Nanobody designs against the DUF4440 domain-containing protein of Teredinibacter turnerae

Target sequence: MQEVIELEKRLLEPAIRRSRPLHESLLHPEFVEIGYSGTEYTREDVIVSLVSCSGIEDKFFTRDFSLGPVTESLCLLTYKSASVQELGEMHRFAIRSSIWKFEGGRWQLRFHQATPVVEGFSTIT

Starting nanobody, numbered sequentially along the chain: QVQLVETGGGLVQPGGSLRLSCTASGFTVRSNHMTWYRQAPGKQRELVAVILANSDETNYTDSVRGRFTISRDNTKNMVYLQMNSLKPEDTAVYYCNVLTIASWGQGTQVTVSS

Structure prediction before any mutation:
Amino acid sequence: MQEVIELEKRLLEPAIRRSRPLHESLLHPEFVEIGYSGTEYTREDVIVSLVSCSGIEDKFFTRDFSLGPVTESLCLLTYKSASVQELGEMHRFAIRSSIWKFEGGRWQLRFHQATPVVEGFSTIT
Amino acid sequence: QVQLVETGGGLVQPGGSLRLSCTASGFTVRSNHMTWYRQAPGKQRELVAVILANSDETNYTDSVRGRFTISRDNTKNMVYLQMNSLKPEDTAVYYCNVLTIASWGQGTQVTVSS
């Protein structure tokens, strides 16, 4: 079950995110997402957006992964993230939730939601 | 049980060549996206090359494009990475993997000494 943390990180790799066939291999057929802006996306919406993207390189900072089993085949993963700009400045701070489902001998991402953290993460104390 | 065993690494001079091999068991390489990753000391693992399931379509990270070639032999259930024109920057442990499998093999060390 700890392996879903590695799989989540693979979805954040630019080479994986930009490749339709590689990205698809990690998504459950019924995958849905609520994006940083609050927009709801289906699996096909996410895949289509990757095809239409001009190749802006996204780098993510992530920390504080918390993994909770829900059933033997279903787990909840939460973590903190930020997008890293070319000059190292961070923005788009979020707490993210993912549900991973084990089915057909593999884990697939079933649900993902970003919750924006407008003030960023506290560095005080 | 899924297993991936990497071989063929070694010490080579800049401009040299090596061919890495990956022996897969517990699944078929034809029906899976097969990848090579590498990890240099003190760095995160990075994707190097991919060969797509049920096709011969390949892709590469920019730093190796034109120098490295991923291929597979479906009859032997093996994946290869032909590395030409090697540079010191290619020094790393190389891993074969399937994206849906989070565990890693031991990898094979490639050292390009200048």
């Amino acid at each position: 079950m700890q392996e879903v943390i590695e799989l989540e990180k693979r979805l954040l790799e630019p080479a994986i995110r930009r490749s339709r066939p590689l990205h698809e291999s990690l998504l459950h057929p019924e995958f849905v997402e609520i994006g940083y802006s609050g927009t709801e996306y289906t699996r096909e919406d996410v895949i289509v957006s990757l095809v239409s993207c001009s190749g802006i390189e996204d780098k993510f900072f992530t920390r504080d992964f918390s993994l909770g089993p829900v059933t033997e085949s279903l787990c909840l993963l939460t973590y903190k993230s930020a997008s890293v700009q070319e000059l190292g400045e961070m923005h788009r701070f979020a707490i993210r939730s993912s549900i991973w489902k084990f089915e057909g001998g593999r884990w697939q991402l079933r649900f993902h939601q970003a919750t924006p953290v407008v003030e960023g993460f506290s560095t005080i104390t | 049980q899924v297993q991936l065993v990497e071989t063929g690494g070694g010490l080579v001079q800049p401009g040299g060549s090596l061919r890495l091999s990956c022996t897969a068991s517990g699944f078929t390489v034809r029906s899976n996206h097969m990848t090579w990753y590498r990890q240099a000391p003190g760095k995160q693992r990075e994707l190097v090359a991919v060969i797509l399931a049920n096709s011969d379509e390949t892709n590469y990270t920019d730093s190796v494009r034109g120098r490295f070639t991923i291929s597979r032999d479906n009859t032997k259930n093996m994946v290869y990475l032909q590395m030409n024109s090697l540079k010191p920057e290619d020094t790393a442990v190389y891993y074969c993997n399937v994206l849906t499998i989070a565990s890693w093999g031991q990898g094979t060390q490639v050292t390009v000494s200048s």

All structures and changes in binding described here were predicted by a computational model, and none was measured.

Design 1. The starting sequence, which the model could not place reliably on the target, was changed from L to F at position 99 in CDR3. With this change introduced, predicted affinity rose. F99 lay against target R10, I16, L22 and L26, and its backbone hydrogen-bonded to R10. The larger ring probably filled this mostly hydrophobic helical patch well enough to anchor the binder. This became the parent sequence.

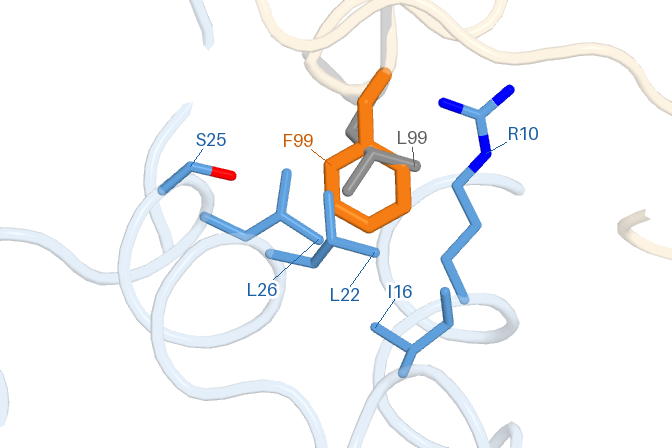
L to F at position 99 near target R10, I16, L22 and L26, with the old side chain gray, the new one orange and target residues blue. Throughout, dashed lines are the polar contacts of just the one model drawn; the text goes by what most predictions agree on, which may be fewer bonds.

Design 2. N97 in CDR3, which hydrogen-bonded to target R10, was changed to D. The resulting sequence was predicted to bind far more loosely and was set aside. No dependable binding position remained. An acid might seem a natural partner for arginine, but the site apparently preferred the neutral amide, which can donate hydrogen bonds as well as accept them.

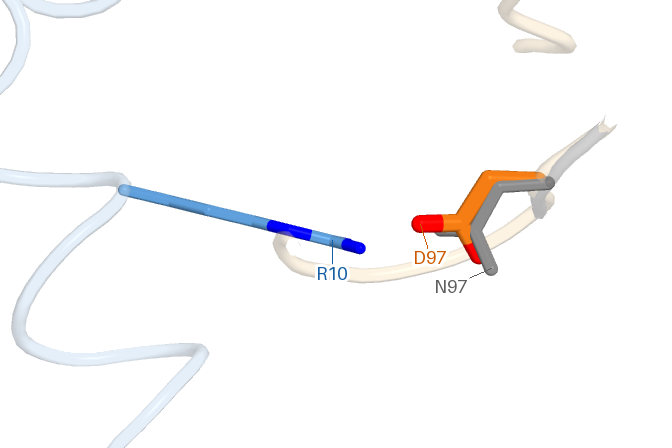
N to D at position 97, overlaid on the parent's pose beside target R10.

Design 3. The change was T to S at position 100 in CDR3, where threonine had rested on target S25 and L26. The model indicated that taking it on would cost binding, so the parent stayed. S100 only grazed those residues and target L7, R10 and R106, suggesting that threonine's methyl group had supplied useful packing.

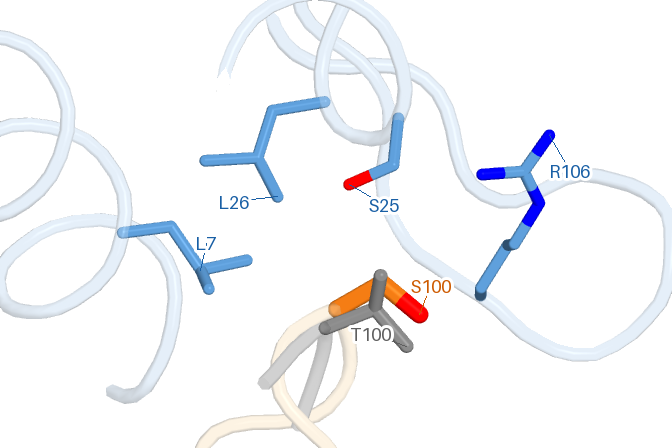
T to S at position 100, with target L7, S25, L26 and R106.

Design 4. V50 in CDR2 had sat against target L22. V to Y at position 50 was evaluated, and the predicted effect on binding was favorable. Tyrosine kept the L22 contact and reached target S19 in a loop, packing against it and forming a hydrogen bond. That reach may have outweighed binder L52 losing its contact with L22. The change was carried forward.

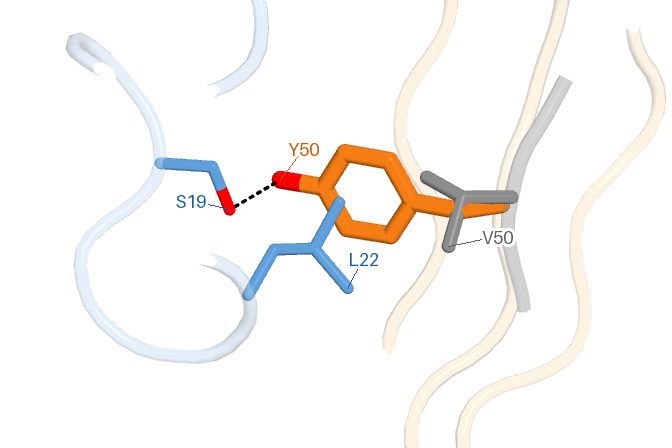
V to Y at position 50, with target S19 and L22.

Design 5. Y50, the binder's link to target S19 and L22, was changed to R. With arginine introduced, computed affinity fell sharply, and the parent was retained. The model no longer settled on an arrangement of the two proteins. A flexible, charged side chain was probably a poor neighbor for the hydrophobic L22.

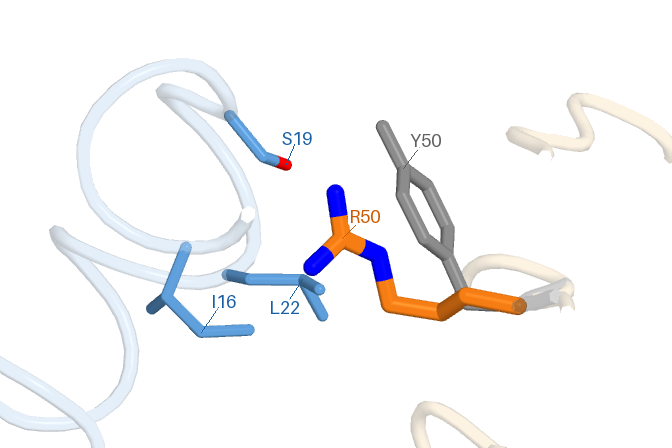
Y to R at position 50, overlaid on the parent's pose near target I16, S19 and L22.

Design 6. Two CDR3 changes came together: I to R at position 101 and S to V at position 103. I101 had only brushed target R10, and S103 had no consistent contact. The sequence containing both was predicted to bind far more tightly and became the parent. R101 formed a salt bridge with target E3 and packed against E3 and the strand residue F102, while V103 just reached E3. Binder T100 gained contact with target R106, and the backbone of binder A102 hydrogen-bonded to E3. The charge pair was a plausible cause, though this design could not separate the two changes.

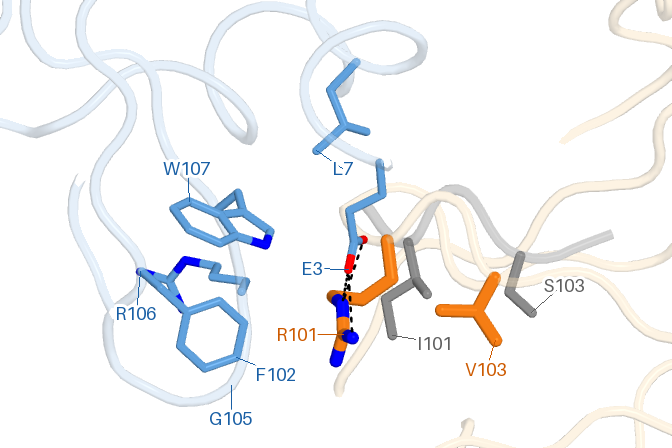
I to R at position 101 and S to V at position 103, with target E3, L7, F102 and R106.

Design 7. N to D at position 97 was combined with R to H at position 101. N97 had hydrogen-bonded to target R10, and R101 had engaged target E3 and F102. Adopting the pair was predicted to bring a large loss of binding, and neither was kept. The binder had no reliable placement. Since D97 alone had done the same to an earlier parent, the effect of histidine remained unknown.

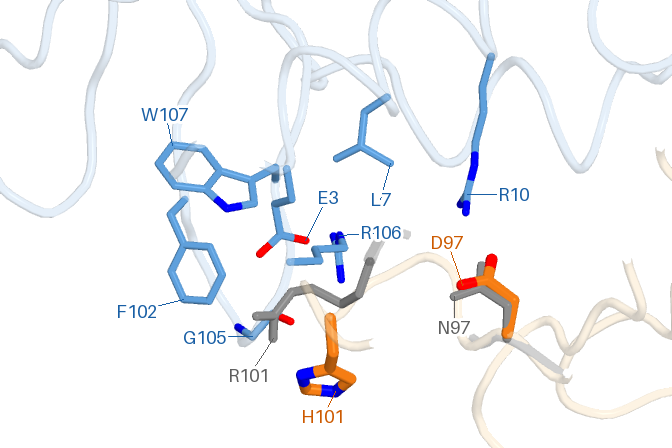
N to D at position 97 and R to H at position 101, overlaid on the parent's pose near target E3, R10 and F102.

Design 8. L52 in CDR2 had leaned on target P21. L to F at position 52 was assessed, and the prediction was strongly unfavorable, leaving the parent in place. Aromatic rings often stack well on proline, but here the model found no convincing complex. The rigid ring may have fitted less easily than leucine.

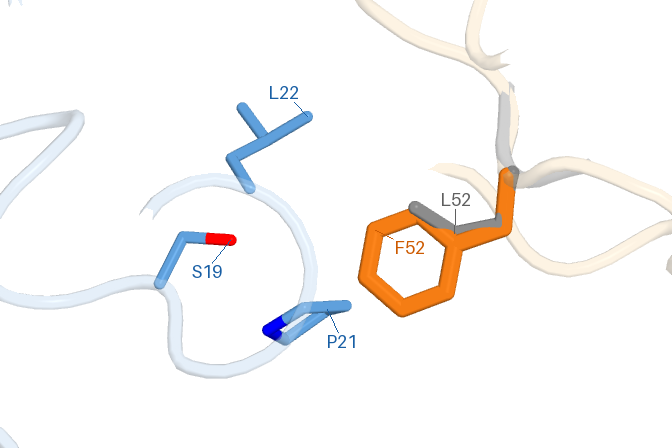
L to F at position 52, overlaid on the parent's pose near target S19, P21 and L22.

Design 9. The same contact with target P21 was altered by L to Y at position 52. With tyrosine in place, predicted affinity fell, and leucine was retained. Y52 packed against target P21 and L22 and hydrogen-bonded to S19, while binder H33 gained packing with P21 and binder Y50 lost its bond to S19. The contacts did not clearly explain the decline. Both rings may have been awkward here, with tyrosine's hydrogen bond partly compensating.

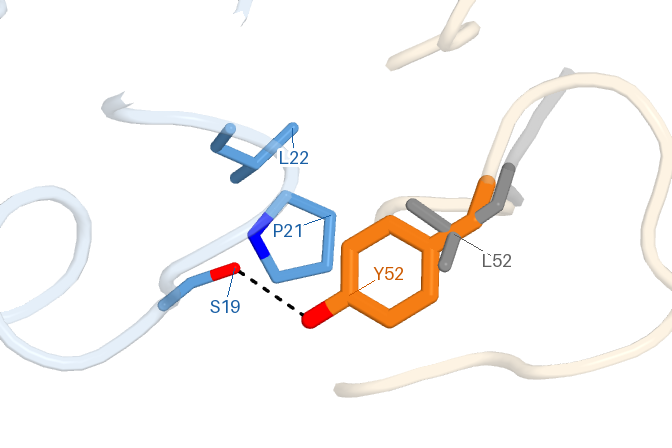
L to Y at position 52, with target S19, P21 and L22.

Design 10. The change was N to W at position 97, replacing the amide that bonded to target R10. This sequence was expected to bind much more loosely and was dropped. Its position on the target became uncertain, probably because the bulky indole could neither fit the space nor reproduce the hydrogen bond.

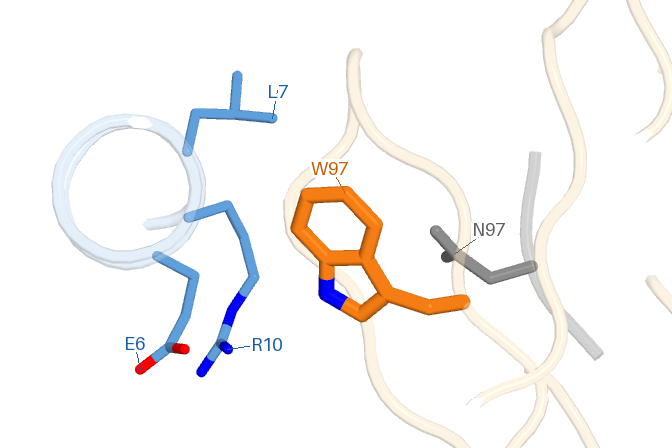
N to W at position 97, with target E6, L7 and R10.

Design 11. N to Q at position 97 lengthened the binder's partner for target R10 by one methylene. Taking on this change would, by the model's estimate, weaken binding greatly, so N97 stayed. Q97 still hydrogen-bonded to R10, but the binder shifted: Y50 lost its hold on target S19, and R101 came away from target F102. The longer amide seemed to keep its bond at the expense of the surrounding fit.

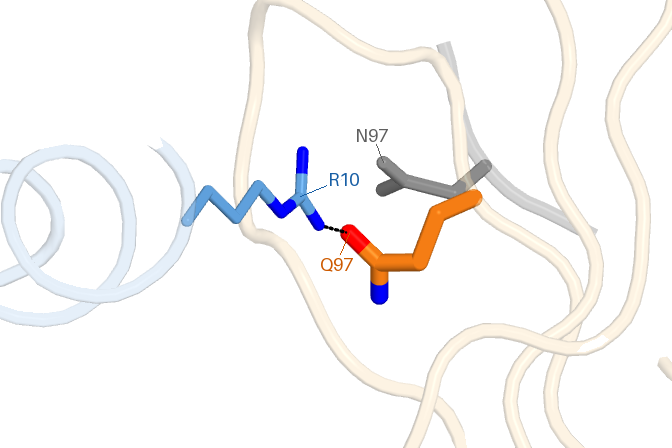
N to Q at position 97, with target R10.

Design 12. N to Y at position 97 put a phenol where asparagine had bonded to target R10. The computed verdict was strongly unfavorable, and the parent stood. Y97 packed against target E6 and R10 without that bond, and binder Y37 gained packing and a hydrogen bond with target E13. However, binder F99 lost both its backbone bond and its packing with R10, and binder H33 lost its bond to the target P21 backbone. The ring probably displaced more valuable contacts than it added.

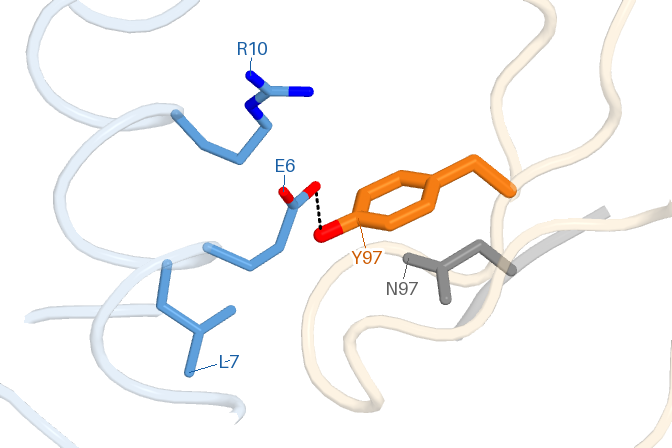
N to Y at position 97, with target E6, L7 and R10.

Design 13. N to L at position 97 exchanged the polar partner of target R10 for a nonpolar residue of similar size. With leucine introduced, modelled affinity dropped steeply, and the change was discarded. L97 scarcely met R10, and the contacts between binder Y37 and target E13 reappeared without rescuing the design. Together, the changes at this position suggested that both asparagine's length and its neutral amide mattered.

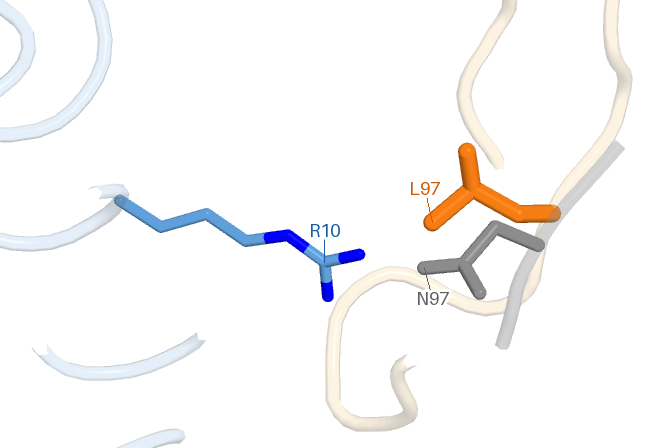
N to L at position 97, with target R10.

Design 14. The change was Y to S at position 50, where tyrosine had hydrogen-bonded to target S19 and packed against S19 and L22. The sequence was predicted to bind about as tightly as the parent, which was kept. S50 made only faint contact with L22. The contacts did not explain this tolerance, although the CDR3 changes adopted in design 6 may have made tyrosine's contribution dispensable.

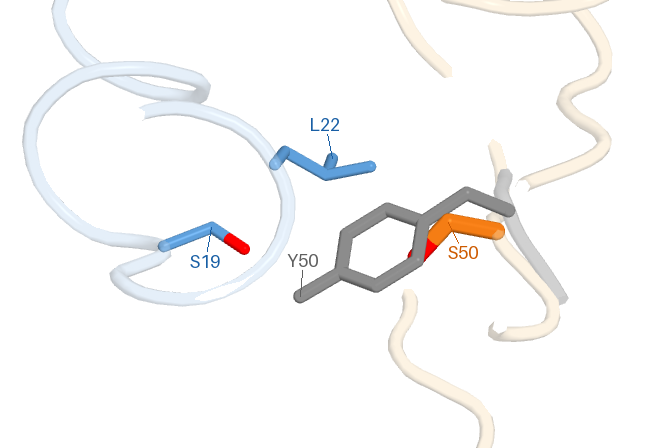
Y to S at position 50, with target S19 and L22.

Design 15. R101, which had formed the salt bridge to target E3 and lain against target F102, was changed to G. Were the binder to adopt glycine, the predicted result would be a large loss of binding, so arginine remained. G101 made only a backbone hydrogen bond to target R10. Binder T100 lost target R106, and binder A102 lost its bond to E3 and its packing with L7. Arginine therefore appeared to support the whole loop, though glycine's flexibility may have added to the loss.

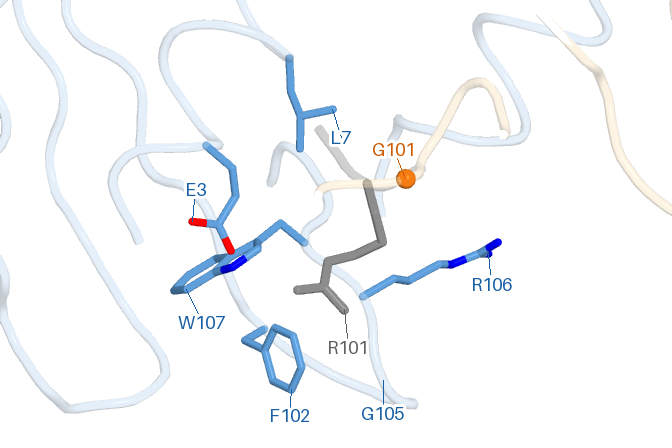
R to G at position 101, with target E3, L7, F102 and R106.

Design 16. F99 had covered target R10, I16, L22 and L26, with a backbone bond to R10. F to E at position 99 was evaluated, and its predicted effect was very unfavorable. The parent was kept, and the variant had no trustworthy binding position. Any attraction to R10 was probably outweighed by removing the ring and placing a charge among hydrophobic residues.

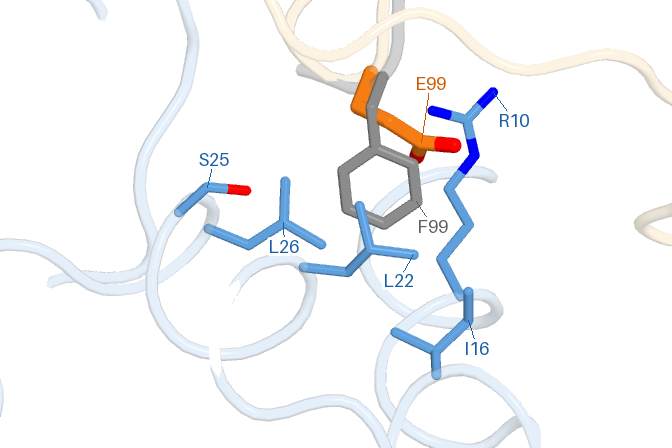
F to E at position 99, overlaid on the parent's pose near target R10, I16, L22 and L26.

Design 17. T to R at position 100 accompanied A to Y at position 102. T100 had touched target S25 and R106, while A102 had nestled against target E3, E6 and L7, its backbone bonded to E3. With both introduced, predicted affinity fell heavily, and the pair was rejected. No reliable complex emerged. Crowding by either larger residue, or repulsion between R100 and target R106, could have been responsible.

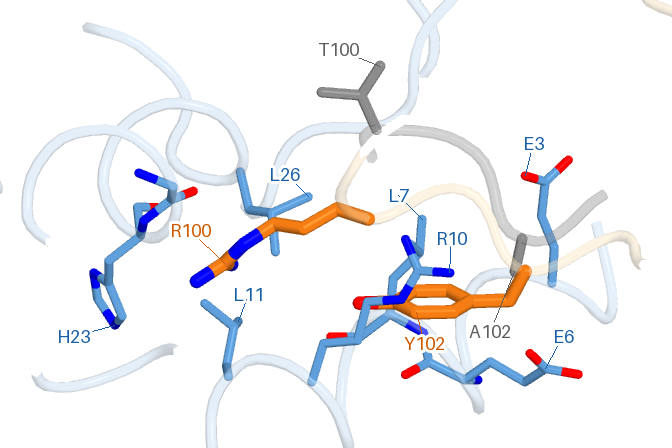
T to R at position 100 and A to Y at position 102, overlaid on the parent's pose near target E3, E6, L7 and L26.

Design 18. Y to W at position 50 was paired with F to Q at position 99. Y50 had contacted target S19 and L22, and F99 had spanned target R10, I16, L22 and L26. The sequence containing both was predicted to bind far more loosely and was not kept. The model could not place it with confidence. Losing the hydrophobic anchor was a likely cause, but tryptophan's share was not isolated.

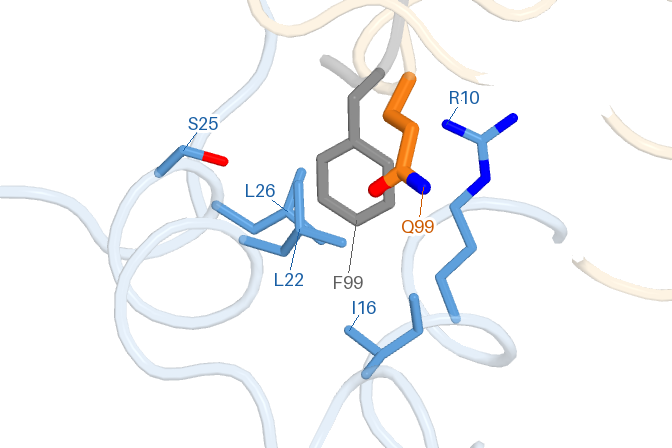
F to Q at position 99, one of this design's two changes, overlaid on the parent's pose near target R10, I16, L22 and L26.

The best sequence was design 6, carrying Y50, F99, R101 and V103. It had a confidently modelled interface and was predicted to bind far better than the starting nanobody.

Its sequence: QVQLVETGGGLVQPGGSLRLSCTASGFTVRSNHMTWYRQAPGKQRELVAYILANSDETNYTDSVRGRFTISRDNTKNMVYLQMNSLKPEDTAVYYCNVFTRAVWGQGTQVTVSS

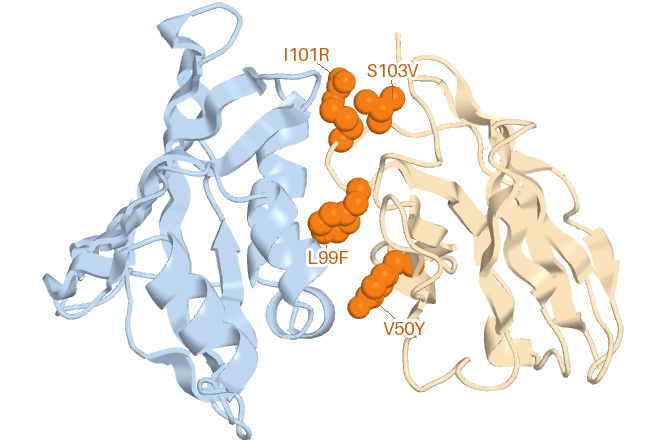
The complete final complex, with the target pale blue, the binder pale orange and side chains that differ from the start shown as orange spheres.

The predictions favored a binder whose CDR3 fitted closely along the target's helices. Position 99 called for an aromatic ring against target R10, I16, L22 and L26, and position 97 for asparagine's short, neutral amide beside R10. Position 101 favored a long, positive side chain reaching target E3 and F102. Threonine was preferred to serine at position 100, and the small A102 sat close against target E3, E6 and L7.

In CDR2, leucine suited position 52 beside target P21, while position 50 accepted tyrosine or serine. Binder H33 engaged target P21 and L22, and the framework held target E6 through a salt bridge from R45 and a hydrogen bond from W104, although these three positions were never varied.

The predictions argued against every replacement tried at position 97, an acid at 99, glycine at 101, arginine at 50, phenylalanine or tyrosine at 52, and enlarging 100 and 102 together. They favored preserving the fit around target R10 and E3 over adding bulk or new contacts at its expense.